# Side-chain swaps in a minibinder for a bacterial M15A peptidase domain

The target, from a bacterial peptidase M15A C-terminal domain-containing protein: MKYFKMSEFNCKETGENEMDIHFLRRLDRLRELCKFPFVINSGFRSKKHSVEKVKSMPGTHTMGIAADVKVLNASQRYKLLKHAYAMGFKGIGIAKGFVHVDDRVTESKSWIY

The starting binder, 92 residues long: SVAEFESTKQAVIEAARELLGGPDGPFPAEPKLNYQSPEFDEAILPLYDIADAALADAEDEDDPDAAERRRARVRRLYSLQRQLIFLHKELQ

Predicted structure:
Amino acid sequence: MKYFKMSEFNCKETGENEMDIHFLRRLDRLRELCKFPFVINSGFRSKKHSVEKVKSMPGTHTMGIAADVKVLNASQRYKLLKHAYAMGFKGIGIAKGFVHVDDRVTESKSWIY
Amino acid sequence: SVAEFESTKQAVIEAARELLGGPDGPFPAEPKLNYQSPEFDEAILPLYDIADAALADAEDEDDPDAAERRRARVRRLYSLQRQLIFLHKELQ
């Protein structure tokens, strides 16, 4: 990885990290295209994570194929959305302060929080 | 299933060749894209390089319709790669 250390993706509740190396390869390229520093608000989530333990099926963060990337302004949000769609990230969630991207194998979706 | 894996693998190869400008035989990763290969994770990496280069070409393309067609081919290759990885994991 050119722009990240593996520890940036550790589960914030358990410290575990089972990130998919292919997703990380794609995220590294996404960061290069976006040309602003990525702060990873959330990467891997353990099945024991408070958000994940109530789910009947593992979420994309638990599968290690998702990241929530902090965005500080409209310019960063636009760049991240533009390049994430261009690279075919199939899950894109938009929040006030971050964008969720994931490599789900199912139907492409975008949503607001 | 093995059948879904082999069909997806063939689609990956065809999509990669299309981005490289045509069918000049197997690309270097094909032998190691076998679902039984211990080198599968490393074998798929050159396909990301192909997709990345094609995406960069789309950014330099002056015709917006041609650029979007290339981006669609790139997205298809990335999607097929993820599907192949998923099928590989299911067969392990």

The binder meets the target with its third and fourth helices. The site combines helical residues, including His22, Arg25, Arg26, Arg29, Ala86 and Met87, with loops carrying Asp20, Asp103 and Val105. All structures and binding outcomes here come from computer prediction, not laboratory measurement. Every swap is in the binder, and the starting design is the first running best.

## Mutant 1

What happens on swapping isoleucine 44 to arginine, tyrosine 48 to glutamate and lysine 89 to glutamate?

Result: The mutant ranks far worse, with no reliable binding pose. Ile44 grazes target His22, Tyr48 covers target His22, Arg25 and Arg26, and Lys89 pairs with target Asp20. Glu48 probably offers less packing surface, while Glu89 may repel the aspartate.

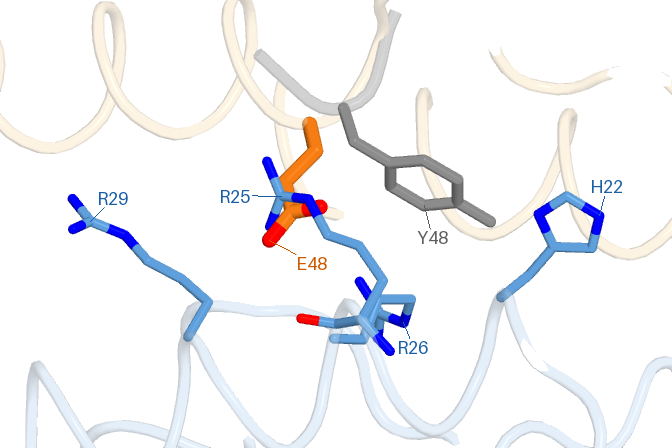
Tyrosine 48 to glutamate, overlaid on the earlier pose near target His22, Arg25 and Arg26, with old side chains gray, new orange and target residues blue. The close-ups each come from a single predicted structure, whose polar contacts are dashed; some don't hold up in repeat predictions, and the text doesn't count them.

## Mutant 2

How do isoleucine 85 to tyrosine and lysine 89 to asparagine fare?

Result: Predicted affinity is much lower, and the placement is uncertain. Tyrosine may crowd target His22, where Ile85 rests, and neutral asparagine cannot reproduce Lys89's salt bridge.

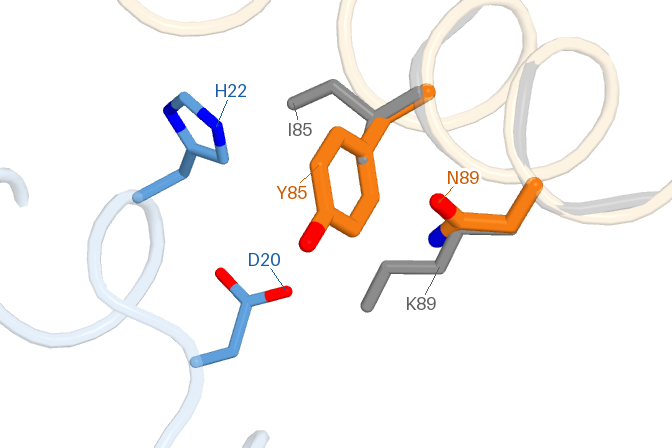
Isoleucine 85 to tyrosine and lysine 89 to asparagine, overlaid near target Asp20 and His22.

## Mutant 3

What about valine 74 to serine, arginine 76 to glutamate and phenylalanine 86 to arginine?

Result: The combination is predicted to be very damaging and yields no dependable pose. Only Phe86 has a steady partner, target Val105, whose nonpolar surface probably suits a charge poorly. The other swaps could disturb the binder's fourth helix.

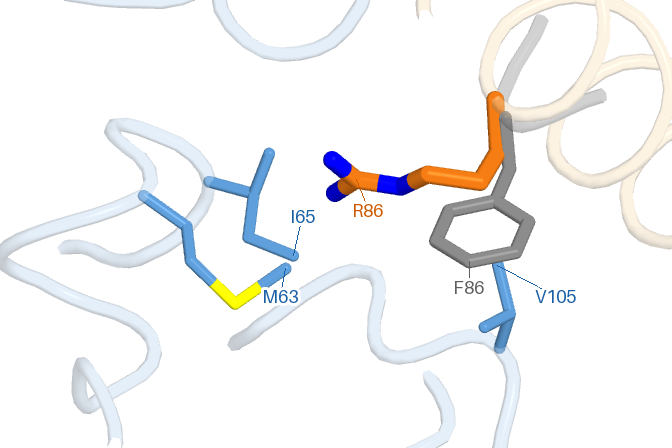
Phenylalanine 86 to arginine near target Met63, Ile65 and Val105.

## Mutant 4

What follows from tyrosine 48 to leucine, aspartate 49 to glutamate and aspartate 52 to asparagine?

Result: This mutant is far inferior by the score, its docking unresolved. Both aspartates form salt bridges with target Arg25. Lengthening one and neutralizing the other may disrupt that pairing, and leucine's effect cannot be separated here.

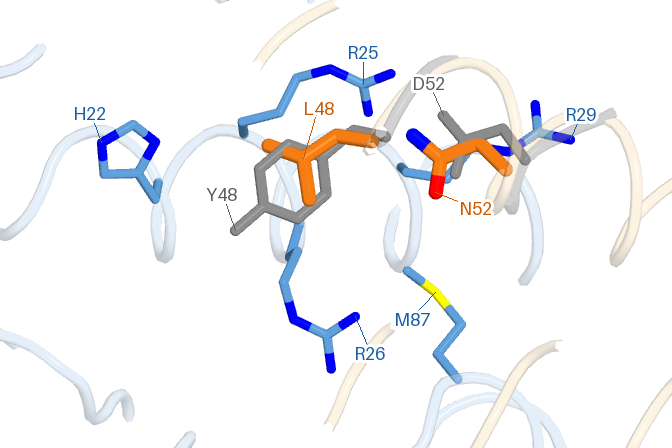
Tyrosine 48 to leucine and aspartate 52 to asparagine, overlaid near target Arg25, Arg26 and Arg29.

## Mutant 5

How does the binder take leucine 55 to valine, tyrosine 78 to histidine and arginine 82 to aspartate?

Result: It ranks much worse and has no convincing pose. Arg82 bridges target Asp20 and Asp103, so an aspartate there probably brings repulsion. Smaller side chains may also loosen position 55 against target Ala86, and position 78 against target Arg26 and Met87.

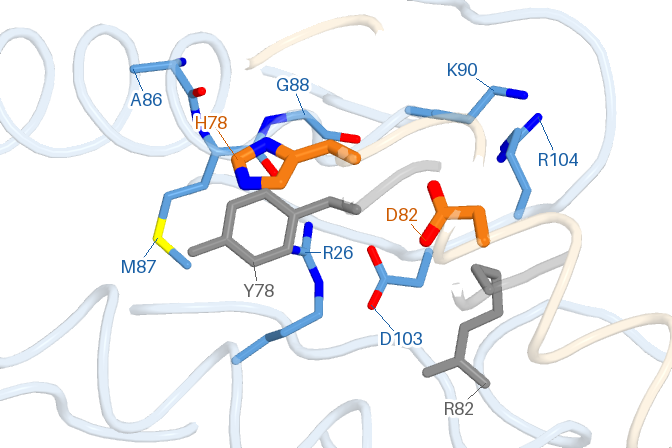
Arginine 82 to aspartate and tyrosine 78 to histidine, overlaid near target Arg26, Met87 and Asp103.

## Mutant 6

What comes of tyrosine 48 to serine, leucine 55 to asparagine and isoleucine 85 to valine?

Result: Predicted affinity is far lower, and the complex is ill-defined. All three swaps remove nonpolar surface, plausibly thinning the packing around target His22 and Ala86.

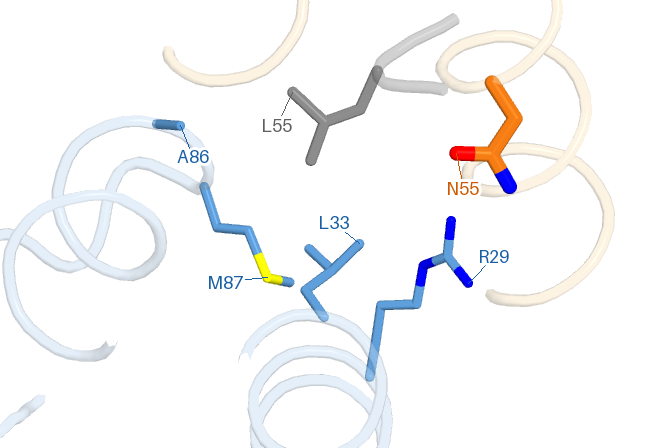
Leucine 55 to asparagine, overlaid near target Arg29, Ala86 and Met87.

## Mutant 7

Where do tyrosine 48 to alanine, arginine 82 to glutamine and isoleucine 85 to arginine lead?

Result: They are predicted to be highly damaging, leaving the pose in doubt. Both Tyr48 and Ile85 lean on target His22, which would now face a methyl group and a charge. Glutamine also lacks Arg82's charge for the target aspartates.

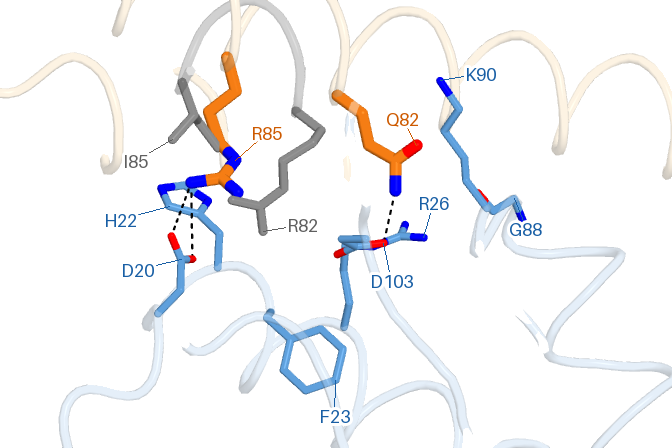
Arginine 82 to glutamine and isoleucine 85 to arginine near target Asp20, His22 and Asp103.

## Mutant 8

What about alanine 56 to serine, phenylalanine 86 to tyrosine and lysine 89 to leucine?

Result: The mutant ranks far worse, without a trustworthy pose. Ala56 has no steady partner. Tyr86 adds a hydroxyl to the ring that meets target Val105, and Leu89 cannot form a salt bridge with target Asp20. Either could contribute.

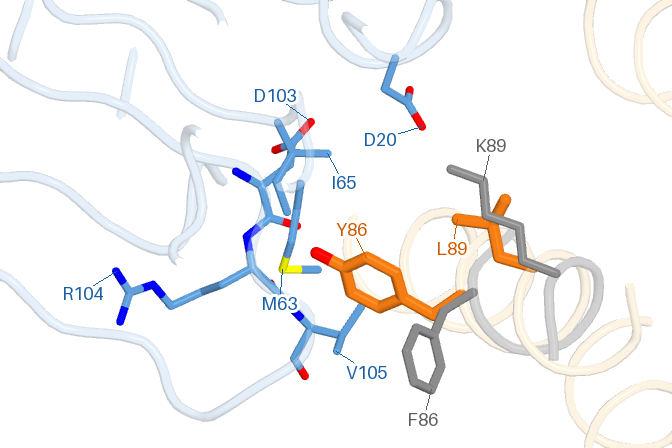
Phenylalanine 86 to tyrosine and lysine 89 to leucine, overlaid near target Asp20 and Val105.

## Mutant 9

How do arginine 82 to isoleucine and lysine 89 to isoleucine compare?

Result: By the score they are greatly inferior, and no clear pose emerges. Both positive partners of target Asp20 disappear, and nonpolar replacements probably leave the acidic patch uncompensated.

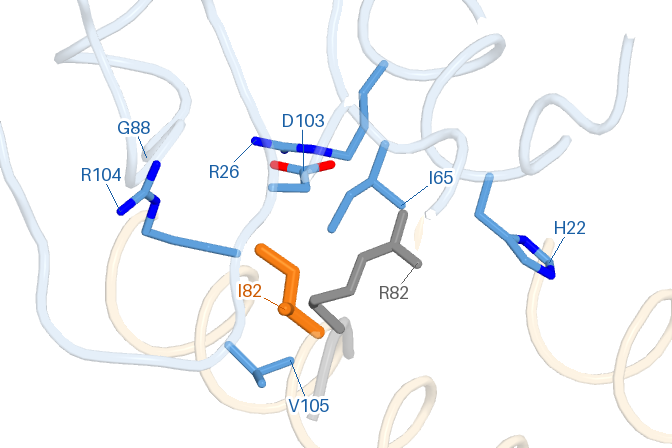
Arginine 82 to isoleucine, overlaid near target Ile65, Asp103 and Val105.

## Mutant 10

What do arginine 82 to tryptophan and phenylalanine 86 to tyrosine do?

Result: Predicted affinity is much lower, with the binding mode unsettled. Both original residues pack against target Val105. Bulkier rings may crowd it, and tryptophan cannot supply Arg82's salt bridges.

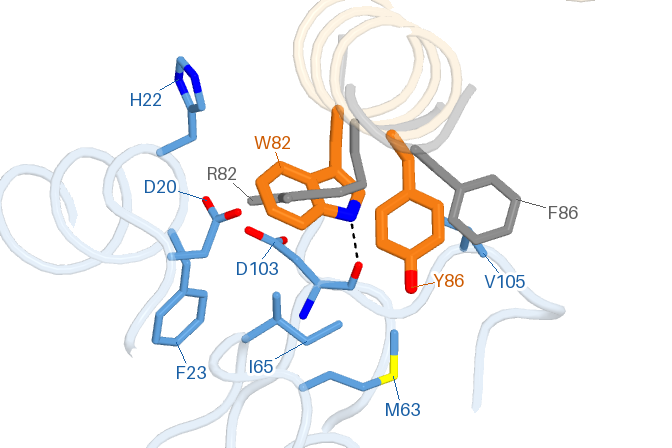
Arginine 82 to tryptophan and phenylalanine 86 to tyrosine near target Asp20, Asp103 and Val105.

## Mutant 11

What happens with glutamate 14 to aspartate and alanine 29 to isoleucine?

Result: The mutant ranks far better and becomes the running best, so both swaps carry forward. These positions, in the first and second helices, make no steady target contact before or after. Contacts do not explain the gain, which might arise within the binder's own fold.

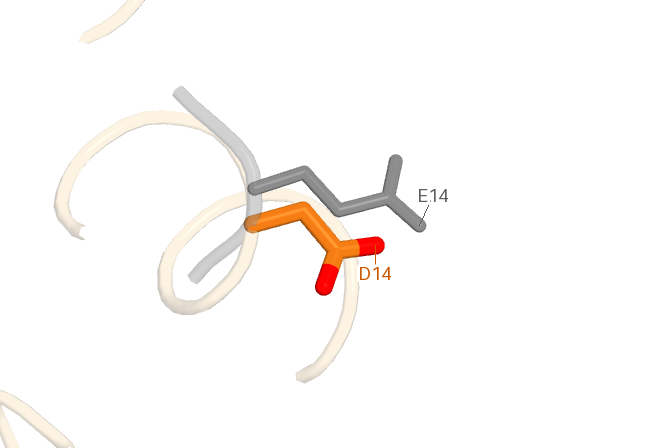
Glutamate 14 to aspartate, with no target residue close enough to draw.

## Mutant 12

How do proline 31 to glycine, leucine 45 to phenylalanine and arginine 82 to methionine fare?

Result: The mutant is far inferior by the score. Position 31 stays out of contact, while position 45 shifts from target His22 and Arg25 to Ile21 and His22. Met82 still touches target Asp103 but loses both salt bridges and the Val105 contact. That loss may outweigh Tyr48's new hydrogen bond to target His22 and Arg75's added packing on target Tyr85.

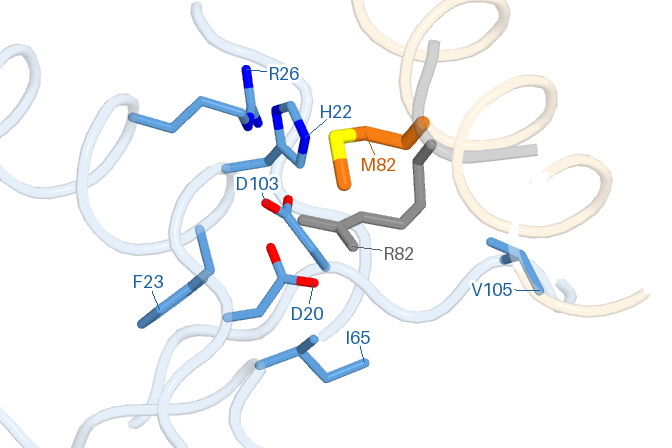
Arginine 82 to methionine near target Asp20, Asp103 and Val105.

## Mutant 13

What follows from leucine 45 to aspartate and tyrosine 48 to leucine?

Result: Predicted affinity is far lower, with no credible pose. In the running best, both positions pack against target His22 and Arg25. A short, charged Asp45 may fill that space poorly, though neither swap is tested alone.

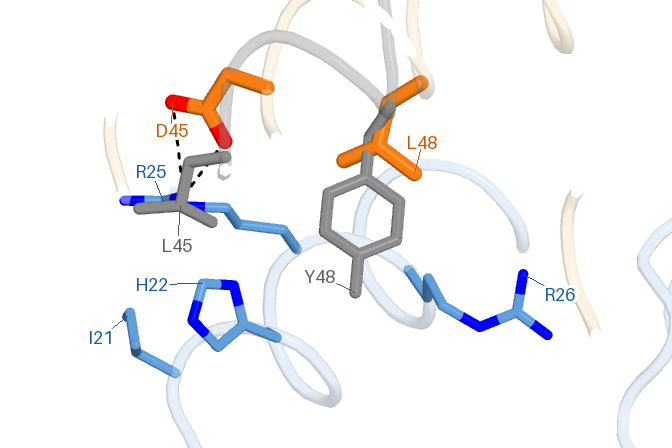
Tyrosine 48 to leucine and leucine 45 to aspartate near target His22, Arg25 and Arg26.

## Mutant 14

What about leucine 45 to lysine, tyrosine 78 to tryptophan and lysine 89 to alanine?

Result: The set is predicted to be severely damaging, and docking is uncertain. Lys45 may repel target Arg25, and Trp78 may overfill the space by target Arg26 and Met87. Lys89 now only brushes target Met63, making its loss a weaker suspect.

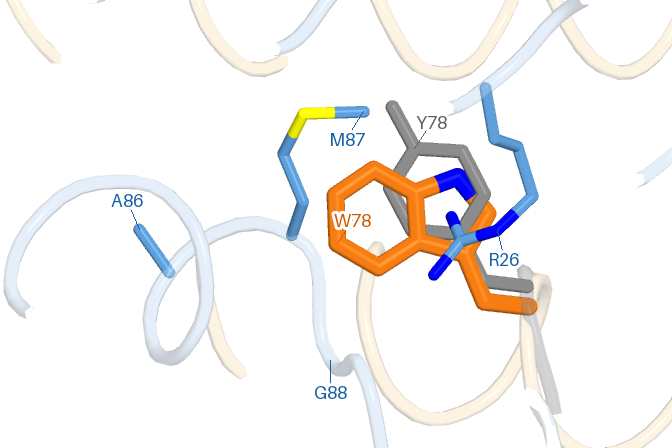
Tyrosine 78 to tryptophan, overlaid near target Arg26 and Met87.

## Mutant 15

What comes of aspartate 52 to leucine and arginine 75 to glutamine?

Result: The mutant ranks much worse and lacks a reliable pose. In the running best, Asp52 pairs with target Arg25 and Arg29, which uncharged leucine cannot do. Glutamine may also fall short of target Ala86 and Gly88, where Arg75 lies.

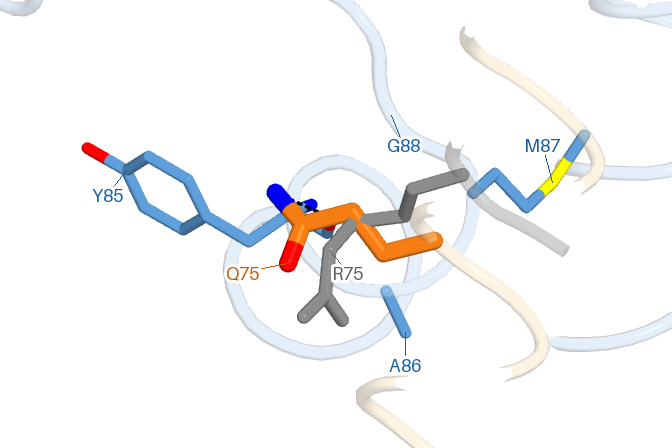
Arginine 75 to glutamine near target Tyr85, Ala86 and Gly88.

## Mutant 16

How does the binder take serine 79 to glycine and arginine 82 to tyrosine?

Result: Predicted affinity is much lower, and the pose is doubtful. Ser79 only skims target Lys90, but glycine can destabilize a helix. Tyr82 removes the charge facing target Asp20 and Asp103, a likely cost.

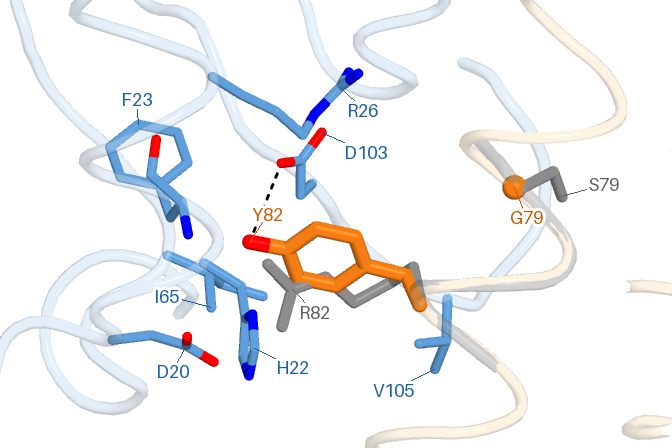
Serine 79 to glycine and arginine 82 to tyrosine near target Asp20, Asp103 and Val105.

## Mutant 17

What do threonine 8 to valine, tyrosine 48 to leucine and glutamine 81 to isoleucine do?

Result: The mutant is superior by the score and becomes the running best. Leu48 keeps tyrosine's packing on target His22, Arg25 and Arg26, while positions 8 and 81 remain without steady target contacts. Leu55 gains packing on target Ala86 and Met87, and Asp41's hydrogen bond to target His22 gives way to one involving backbone. No single swap can be credited, but leucine's fit suggests that its companions caused the losses in mutants 4 and 13.

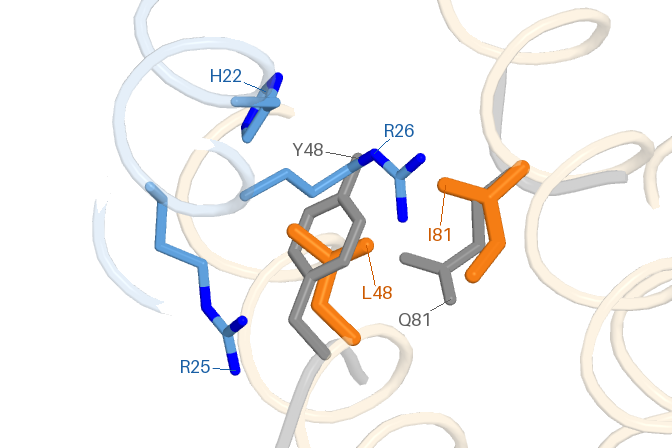
Tyrosine 48 to leucine and glutamine 81 to isoleucine, with target His22, Arg25 and Arg26.

## What the target favors

The overall best is mutant 17, which carries Val8, Asp14, Ile29, Leu48 and Ile81. It ranks far better than the start and has a confidently predicted interface.

Final sequence: SVAEFESVKQAVIDAARELLGGPDGPFPIEPKLNYQSPEFDEAILPLLDIADAALADAEDEDDPDAAERRRARVRRLYSLIRQLIFLHKELQ

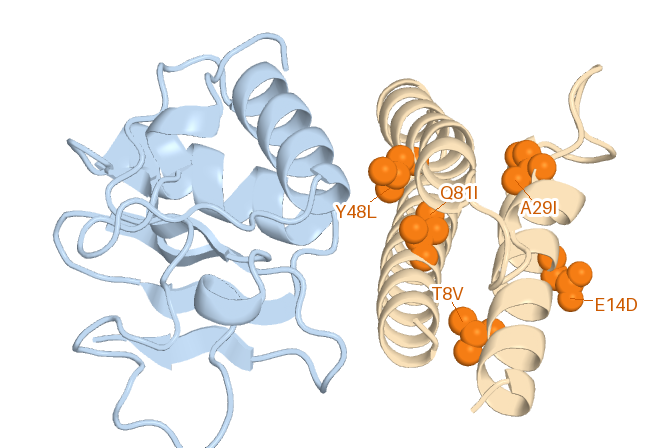
The final complex, with the target pale blue, the binder pale orange and side chains that differ from the start as orange spheres.

The predictions favor charges that complement the target: binder Arg82 against Asp20 and Asp103, and binder Asp49 and Asp52 against Arg25. All six replacements of Arg82 occur in mutants that rank far worse, though always alongside other swaps.

Around those charges, the predictions favor close packing. Target His22 takes binder Asp41, nonpolar Ile44 and Ile85, and leucine or tyrosine at position 48. Binder Leu55, Tyr78 and the long Arg75 cover the target's Tyr85 to Gly88 stretch, and binder Phe86 meets target Val105.

Avoid neutralizing or reversing the paired charges, putting charged or tiny residues at the nonpolar packing positions, and enlarging the rings at 78 and 86. Since the swaps come in groups, these are inferences. Positions without target contacts also deserve attention, as four of the five retained swaps lie there.